# Substitutions in an antibody Fv against the gelation factor CH domain

The target was a calponin-homology (CH) domain of gelation factor, an actin-crosslinking protein from Dictyostelium discoideum.

Target sequence: NSPKAALLEWVRKQVAPYKVVVNNFTDSWCDGRVLSALTDSLKPGVREMSTLTGDAVQDIDRSMDIALEEYEIPKIMDANDMNSLPDELSVITYVSYFRDYAL

Starting Fv: VH: QVELVQSGAEVKKPGESLKISCKGSGYTSDDVWYGWVRQAPGKGLEWMGEIFLADSKTEYSPSFQGQVTISADKSISTAYLQWSSLKASDTAMYYCARYKENRVAFAYWGQGTLVTVSS VL: DIALTQPASVSGSPGQSITISCTGTSSEIRDNNYISWYQQHPGKAPKLMIYEVSKRPSGVSNRFSGSKSGNTASLTISGLQAEDEADYYCSSYDFRRKVTVFGGGTKLTVL

Co-folded model of the target and the binder:
């Protein structure tokens, strides 16, 4: 297992209680469901999935704001960029901050 | 390979309590949802609810909320479905089912537990 | 909702193709990708045939395919064989409502 595969497996475990499917660090992240579930998984209650609006950019940006506020994770990528054609390395880098917080 | 083994058939009278079980093997992670699905004789499948093994987080169908209790014992990889007072209308086959990792779909099913409630 | 709407029965001859429909609300079908199909032979537990609208689990024949259009999801079985005779159920999970709903089921007869 590569570092990328290990990070993907970690994300899958974190979001399993939220019934959210994660296959990669690109298109799986576009609708904001994975990021929102991951954000809530680190401190349950901070990002209730029932509050997602269905506007992906808005939902992603809100989750990024919560991650900054609650976990001090910097917003290293724009919500618009995650919503459309996200750069794999950028997503991996951002998500790795979540794993570092959880350790 | 994942295997789900359910407790044996039950014959009960109205008003009696009952707890049936579903034991998983072949996959050791607690990060998994177990669901209960009812099938009355000659009828279709009805989702009753689900439980996440690791922390016992539950979700219930509105039709079954307050009618049954779903619980789990993660130390033995077992989920339970429980009635405090059975009714004749509870006569049915009860399946447990489990998500495949990284999917939102019941990939694994137990053999079923037939519950018969009659006077 | 209590159940998704499916036809009570469909039939086809060996070698033909058939389609089973599954109709619900926009939240259950049109706007939802967590749609699955299950096959159940008499006396047996259900078997997952399709998940996420159109994906097949490993070991499921490519004769089985899924799709959706508007508020209707469809299971298509091509090259019908005798062993396809079974009951078929669609299912939808709504993550916002935290509810799974099954269809009423469709009996497929192979004549």
């Amino acid at each position: 297992n590569s570092p990328k595969a290990a990070l993907l497996e970690w994300v899958r475990k974190q979001v399993a209680p939220y019934k959210v499917v994660v296959n990669n660090f690109t298109d799986s992240w576009c609708d904001g469901r994975v990021l929102s579930a991951l954000t809530d998984s680190l401190k349950p209650g901070v990002r209730e999935m029932s509050t997602l609006t269905g506007d992906a950019v808005q939902d992603i940006d809100r989750s990024m704001d919560i991650a900054l506020e609650e976990y001090e994770i910097p917003k290293i990528m724009d919500a618009n960029d995650m919503n459309s054609l996200p750069d794999e390395l950028s997503v991996i880098t951002y998500v790795s901050y979540f794993r570092d917080y959880a350790l | 390979q994942v295997e789900l083994v359910q407790s044996g058939a039950e014959v009960k009278k109205p008003g009696e309590s009952l707890k049936i079980s579903c034991k998983g093997s072949g996959y050791t992670s607690d990060d998994v949802w177990y669901g209960w699905v009812r099938q009355a004789p000659g009828k279709g499948l009805e989702w009753m609810g689900e439980i996440f093994l690791a922390d016992s987080k539950t979700e219930y169908s509105p039709s079954f909320q307050g009618q049954v209790t779903i619980s789990a014992d993660k130390s033995i990889s077992t989920a339970y479905l429980q009635w405090s007072s059975l009714k004749a209308s509870d006569t049915a086959m009860y399946y447990c089912a489990r998500y495949k990792e990284n999917r939102v779909a019941f990939a694994y099913w137990g053999q079923g537990t037939l519950v018969t409630v009659s006077s | 909702d209590i159940a998704l709407t499916q036809p009570a029965s469909v039939s086809g001859s060996p070698g033909q193709s058939i389609t089973i429909s599954c109709t619900g609300t926009s939240s259950e079908i049109r706007d939802n990708n967590y749609i699955s199909w299950y096959q159940q032979h008499p006396g047996k537990a259900p078997k997952l045939m399709i998940y996420e609208v159109s994906k097949r689990p490993s070991g499921v024949s490519n004769r089985f395919s899924g799709s959706k259009s508007g508020n209707t999801a469809s299971l298509t079985i091509s090259g019908l064989q005798a062993e396809d005779e079974a009951d078929y159920y669609c299912s939808s999970y709504d993550f916002r409502r935290k509810v799974t709903v099954f269809g009423g089921g469709t009996k497929l007869t192979v004549l």

The site comprised target helix residues R12, K13, V15–P17, R33, M49 and S50, and loop residues K19–V21, N23, D31, E48 and L52–G54. Binder residues are marked HC (heavy chain) or LC (light chain) and numbered sequentially along each chain. All structures and binding outcomes here were predicted by computer, and none was measured.

## 1. HC F52G and LC R96K

Carrying HC F52G and LC R96K, the mutant was predicted to bind far more weakly than the starting design, the initial incumbent. HC F52 in CDR-H2 had rested on target A16 and P17, while LC R96 in CDR-L3 had hydrogen-bonded to the backbone of target L52 and T53. The mutant could not be placed reliably, and the substitutions' effects could not be separated.

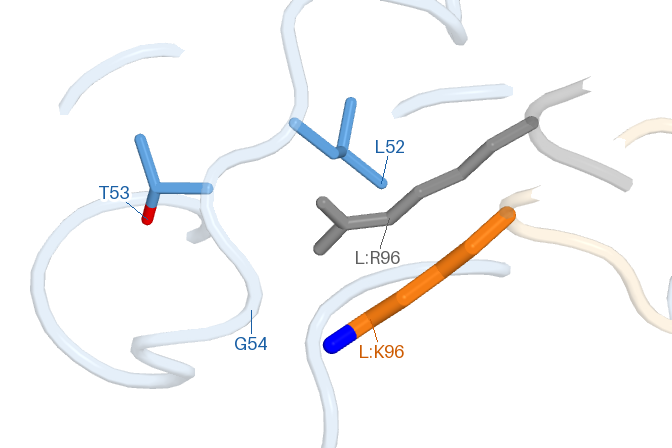
LC R96K near target L52, T53 and G54, with the old side chain gray, the new one orange and target residues blue. Each close-up shows one of several predicted models, with close polar atoms joined by dashes; the discussion ignores those that don't recur across predictions.

## 2. LC Y93F

The LC Y93F mutant's predicted affinity was lower than the incumbent's. Either ring at this CDR-L3 position lay against target K19, but HC E59 lost its salt bridge to that lysine, and LC R96 its hydrogen bond to target T53. The hydroxyl may have helped organize the surrounding polar groups.

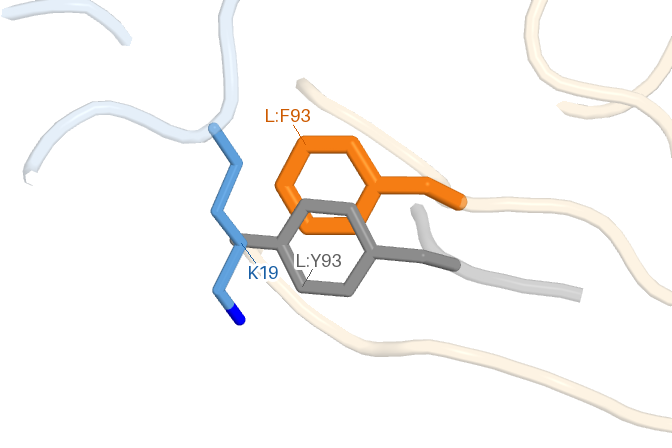
LC Y93F beside target K19.

## 3. HC F52L

For HC F52L, predicted affinity was sharply down. Phenylalanine had covered target A16 and P17, whereas leucine yielded no dependable binding geometry. Aromatic faces stack well on proline, so hydrophobicity alone was probably insufficient.

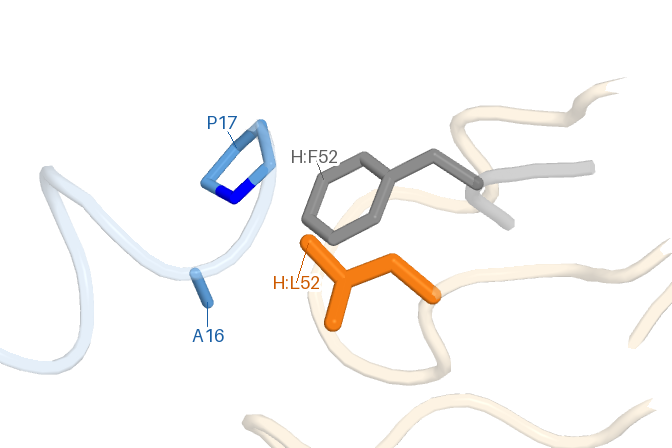
HC F52L beside target A16 and P17.

## 4. HC E50Y and HC F52V

Together, HC E50Y and HC F52V were a large loss for predicted binding. These CDR-H2 substitutions removed a carboxylate paired with target K19 and the ring over target A16 and P17. No trustworthy complex emerged, and the cost of losing the salt bridge alone remained unknown.

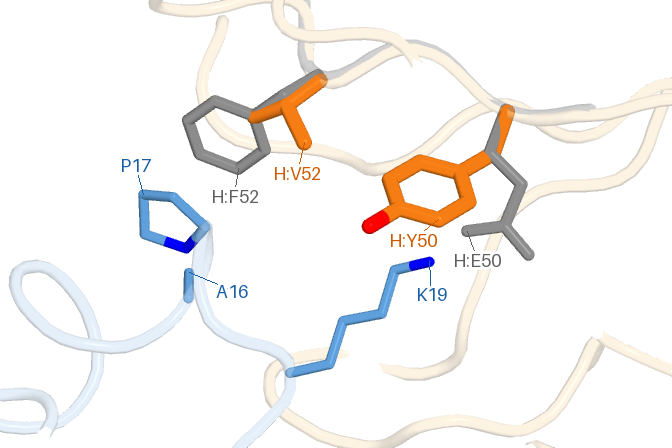
HC E50Y and HC F52V laid onto the earlier design's pose, with target A16, P17 and K19.

## 5. HC R103N

The binder with HC R103N was a stronger predicted hit and became the incumbent. Arginine at this CDR-H3 position had only grazed target V21 and N23, and asparagine just brushed V21. Such marginal contacts did not explain the gain.

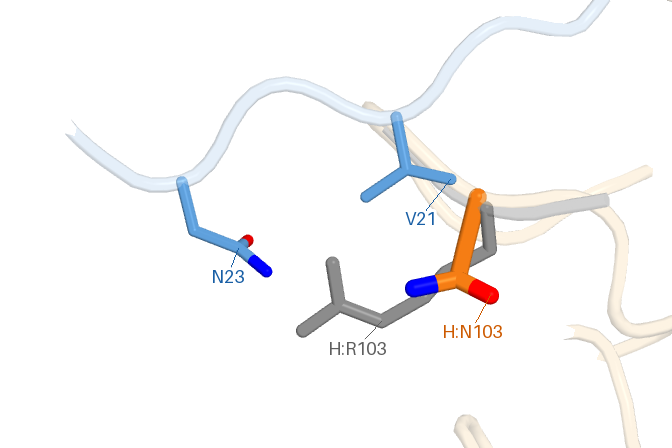
HC R103N near target V21 and N23.

## 6. LC Y34F

After LC Y34F, computed affinity held about level, and the incumbent stayed. The CDR-L1 ring still leaned on target V21 but lost its hydrogen bond to that residue's backbone, suggesting that the bond contributed little.

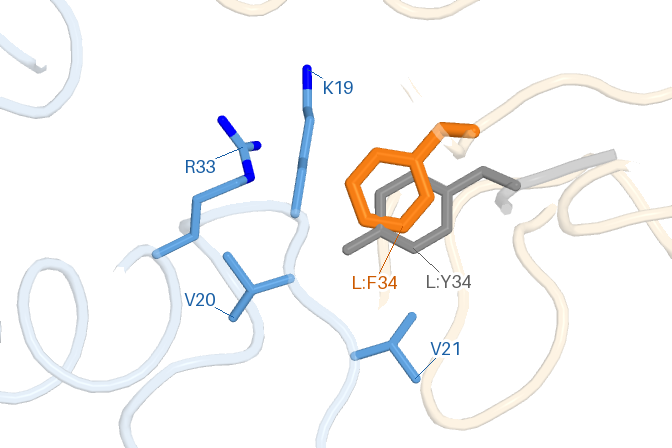
LC Y34F with target K19, V20, V21 and R33.

## 7. HC V104P and LC F95Y

With HC V104P and LC F95Y, the binder formed a stronger modelled interaction than the incumbent, and both substitutions were kept. The CDR-H3 proline met target K19 as valine had, while the CDR-L3 tyrosine retained target R33 and also reached L52.

HC N102 shifted its packing from target R12 to A16 and exchanged a hydrogen bond to the target backbone at V22 for bonds at R12 and V20. LC Y34 lost its bond to target V21. Proline may have favorably constrained CDR-H3, but neither substitution was tested alone.

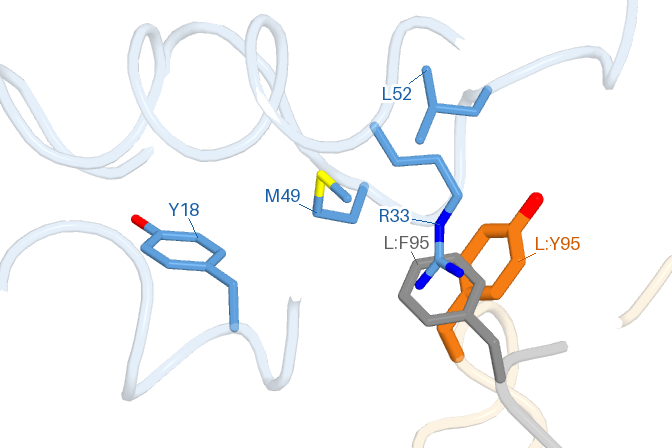
LC F95Y with target Y18, R33, M49 and L52.

## 8. HC A105P

Compared with the incumbent, the HC A105P mutant had far lower predicted affinity. Neither residue at this CDR-H3 position touched the target consistently. HC N102 lost its bond to target V20, although HC E101 gained a salt bridge to target R12, HC E50 packed against target K19 and LC R96 against target S50. Consecutive prolines may have strained the loop.

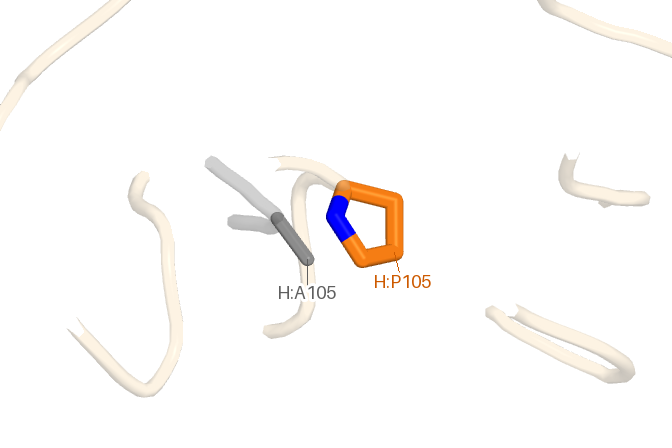
HC A105P, with no target residue close enough to draw.

## 9. HC P104D

Computed affinity went down with HC P104D. Proline had lain against target K19, whereas aspartate met target V21. HC N102 left target R12, A16 and V20, hydrogen-bonding instead to target N23 and the V22 backbone. Nonpolar valine and proline probably suited the lysine's hydrocarbon stem better than a carboxylate did.

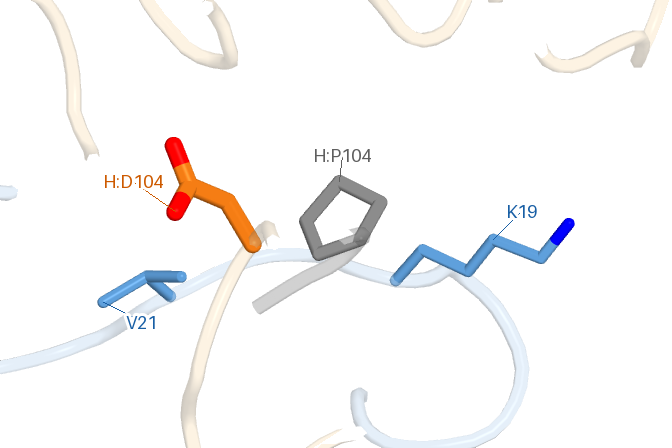
HC P104D beside target K19 and V21.

## 10. HC N102V

HC N102V was a major loss for modelled binding. The CDR-H3 asparagine had hydrogen-bonded to the backbone of target R12 and V20 and nestled against A16 and V20. Valine touched target A16 and V21, but its side chain offered no hydrogen bonds, which likely explained the drop.

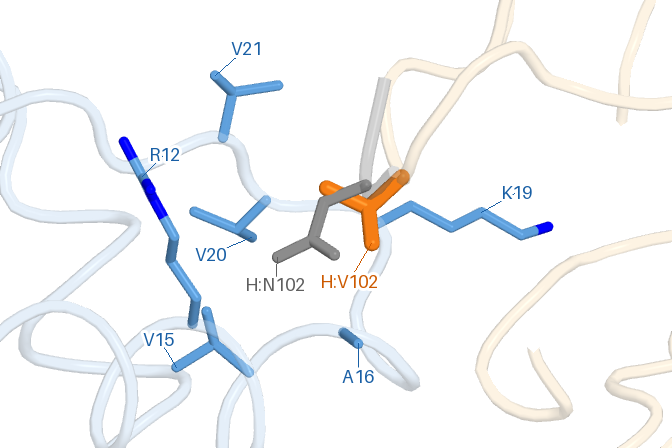
HC N102V among target R12, V15, A16, K19, V20 and V21.

## 11. LC R96T

The binder with LC R96T was predicted to be comparable to the incumbent and was not adopted. Threonine made no lasting target contact, giving up arginine's hydrogen bond to the target L52 backbone. LC Y34 also lost its bond to the target K19 backbone. Neither bond appeared essential.

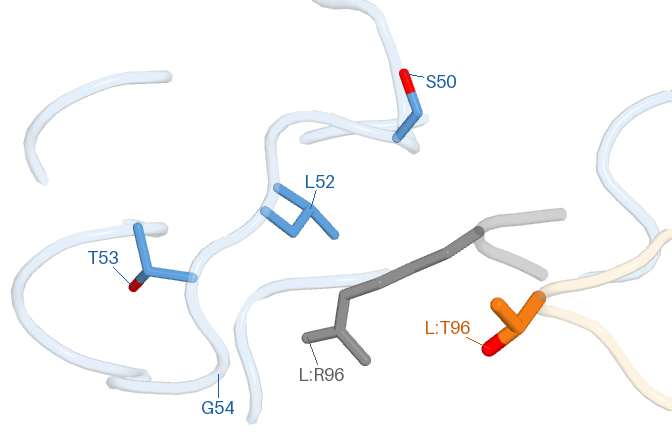
LC R96T near target S50, L52, T53 and G54.

## 12. LC Y34Q

As a result of LC Y34Q, predicted affinity decreased. Tyrosine had bonded to the target K19 backbone, while glutamine merely skimmed target R33. HC N102 also lost its bonds to target R12 and V20. Since phenylalanine had been tolerated in an earlier incumbent, the ring probably mattered more than the hydroxyl.

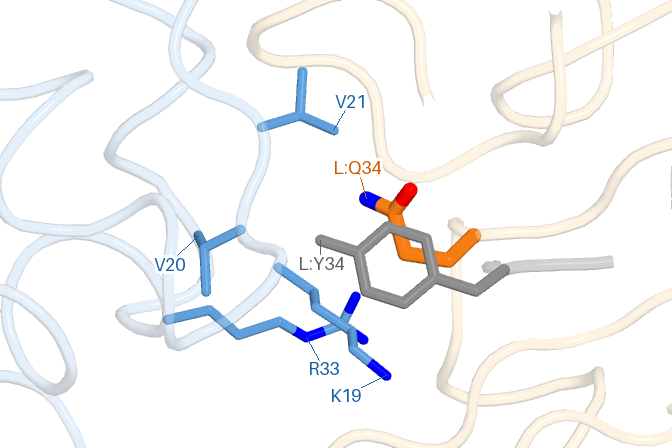
LC Y34Q with target K19, V20, V21 and R33.

## 13. LC R30G

Carrying LC R30G, the mutant was predicted to bind more strongly and replaced the incumbent. Neither arginine nor glycine engaged the target steadily from this CDR-L1 position. However, the LC N32 backbone gained a hydrogen bond to target R33, and LC Y34 moved its bond from the target K19 backbone to that of V21, also packing there. Glycine's flexibility may have let the loop settle closer.

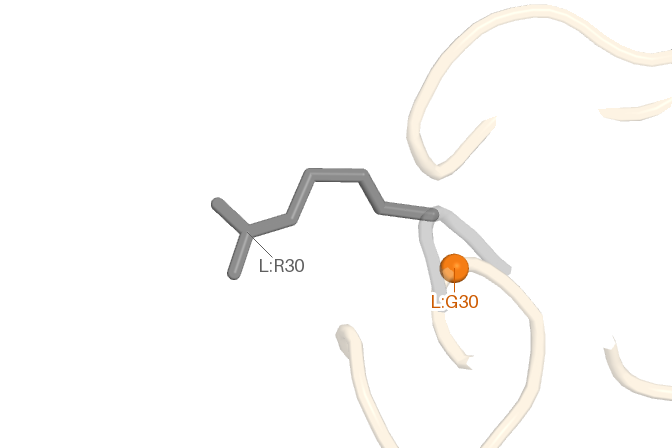
LC R30G, with no target residue within drawing distance.

## 14. HC D31E and HC N102V

The mutant with HC D31E and HC N102V had much lower computed affinity than the incumbent. In CDR-H1, aspartate's packing against target K13 dwindled to a glancing touch with glutamate, and valine again forfeited the bonds to target R12 and V20. HC W33 lost its hydrogen bond to target P17, LC N32 its bond to target R33, and LC Y34 its packing on target V21. HC N102V had already been damaging alone, so the role of HC D31E was unclear.

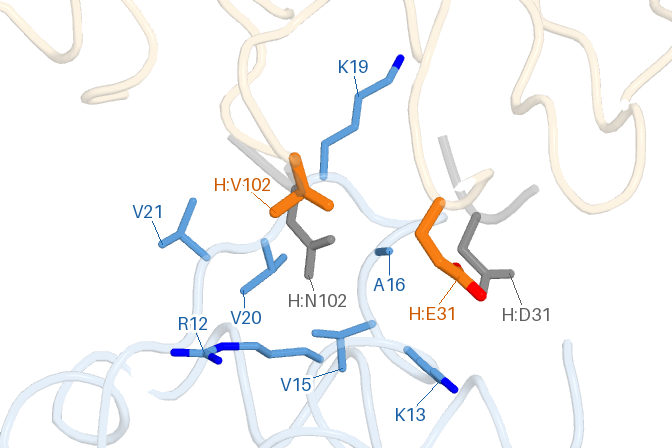
HC D31E and HC N102V with target R12, K13, V15, A16 and K19–V21.

## 15. LC D94A

Predicted affinity was steeply down for LC D94A. Neither residue at this CDR-L3 position held a stable target contact. Yet HC W33 lost its bond to the target P17 backbone, and HC N102 lost its bond to target R12 and its packing on A16. The aspartate may have supported the binder's own loop structure, though the contacts did not establish this.

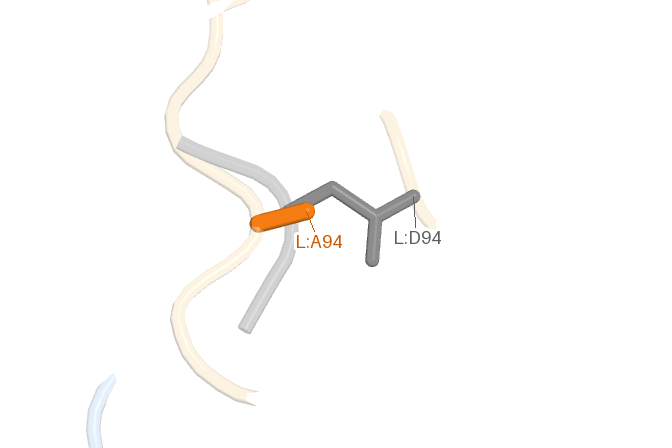
LC D94A, with the old binder laid onto the new pose and no target residue near enough to draw.

## The resulting design

The best design overall was mutant 13, combining HC R103N, HC V104P, LC R30G and LC F95Y. It was predicted to bind far better than the starting Fv, with a confidently modelled interface.

Final Fv: VH: QVELVQSGAEVKKPGESLKISCKGSGYTSDDVWYGWVRQAPGKGLEWMGEIFLADSKTEYSPSFQGQVTISADKSISTAYLQWSSLKASDTAMYYCARYKENNPAFAYWGQGTLVTVSS VL: DIALTQPASVSGSPGQSITISCTGTSSEIGDNNYISWYQQHPGKAPKLMIYEVSKRPSGVSNRFSGSKSGNTASLTISGLQAEDEADYYCSSYDYRRKVTVFGGGTKLTVL

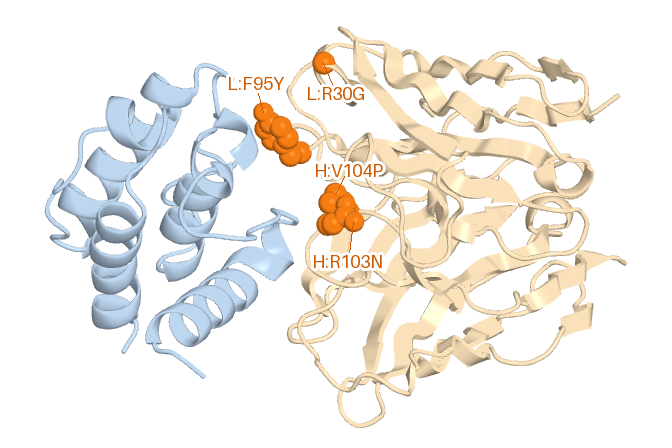
The final complex, with the target pale blue, the binder pale orange and side chains differing from the start as orange spheres.

## What the target wanted from a binder

The predictions favored enclosing target K19, with acids at HC E50 and E59 for its charge, and HC W33, HC Y99, HC P104 and LC Y93 packed around it. They also favored an aromatic ring at HC 52 over target A16 and P17, and asparagine at HC 102 to hydrogen-bond with the target backbone. Tyrosine was preferred at LC 93, whereas either tyrosine or phenylalanine served at LC 34. Around this core, HC N103, LC G30 and the pairing of HC P104 with LC Y95 improved predicted binding, and LC 96 tolerated threonine.

The predictions argued against leucine at HC 52, valine at HC 102, aspartate at HC 104 and glutamine at LC 34. They also disfavored proline at HC 105 and alanine in place of LC D94, although neither position steadily touched the target.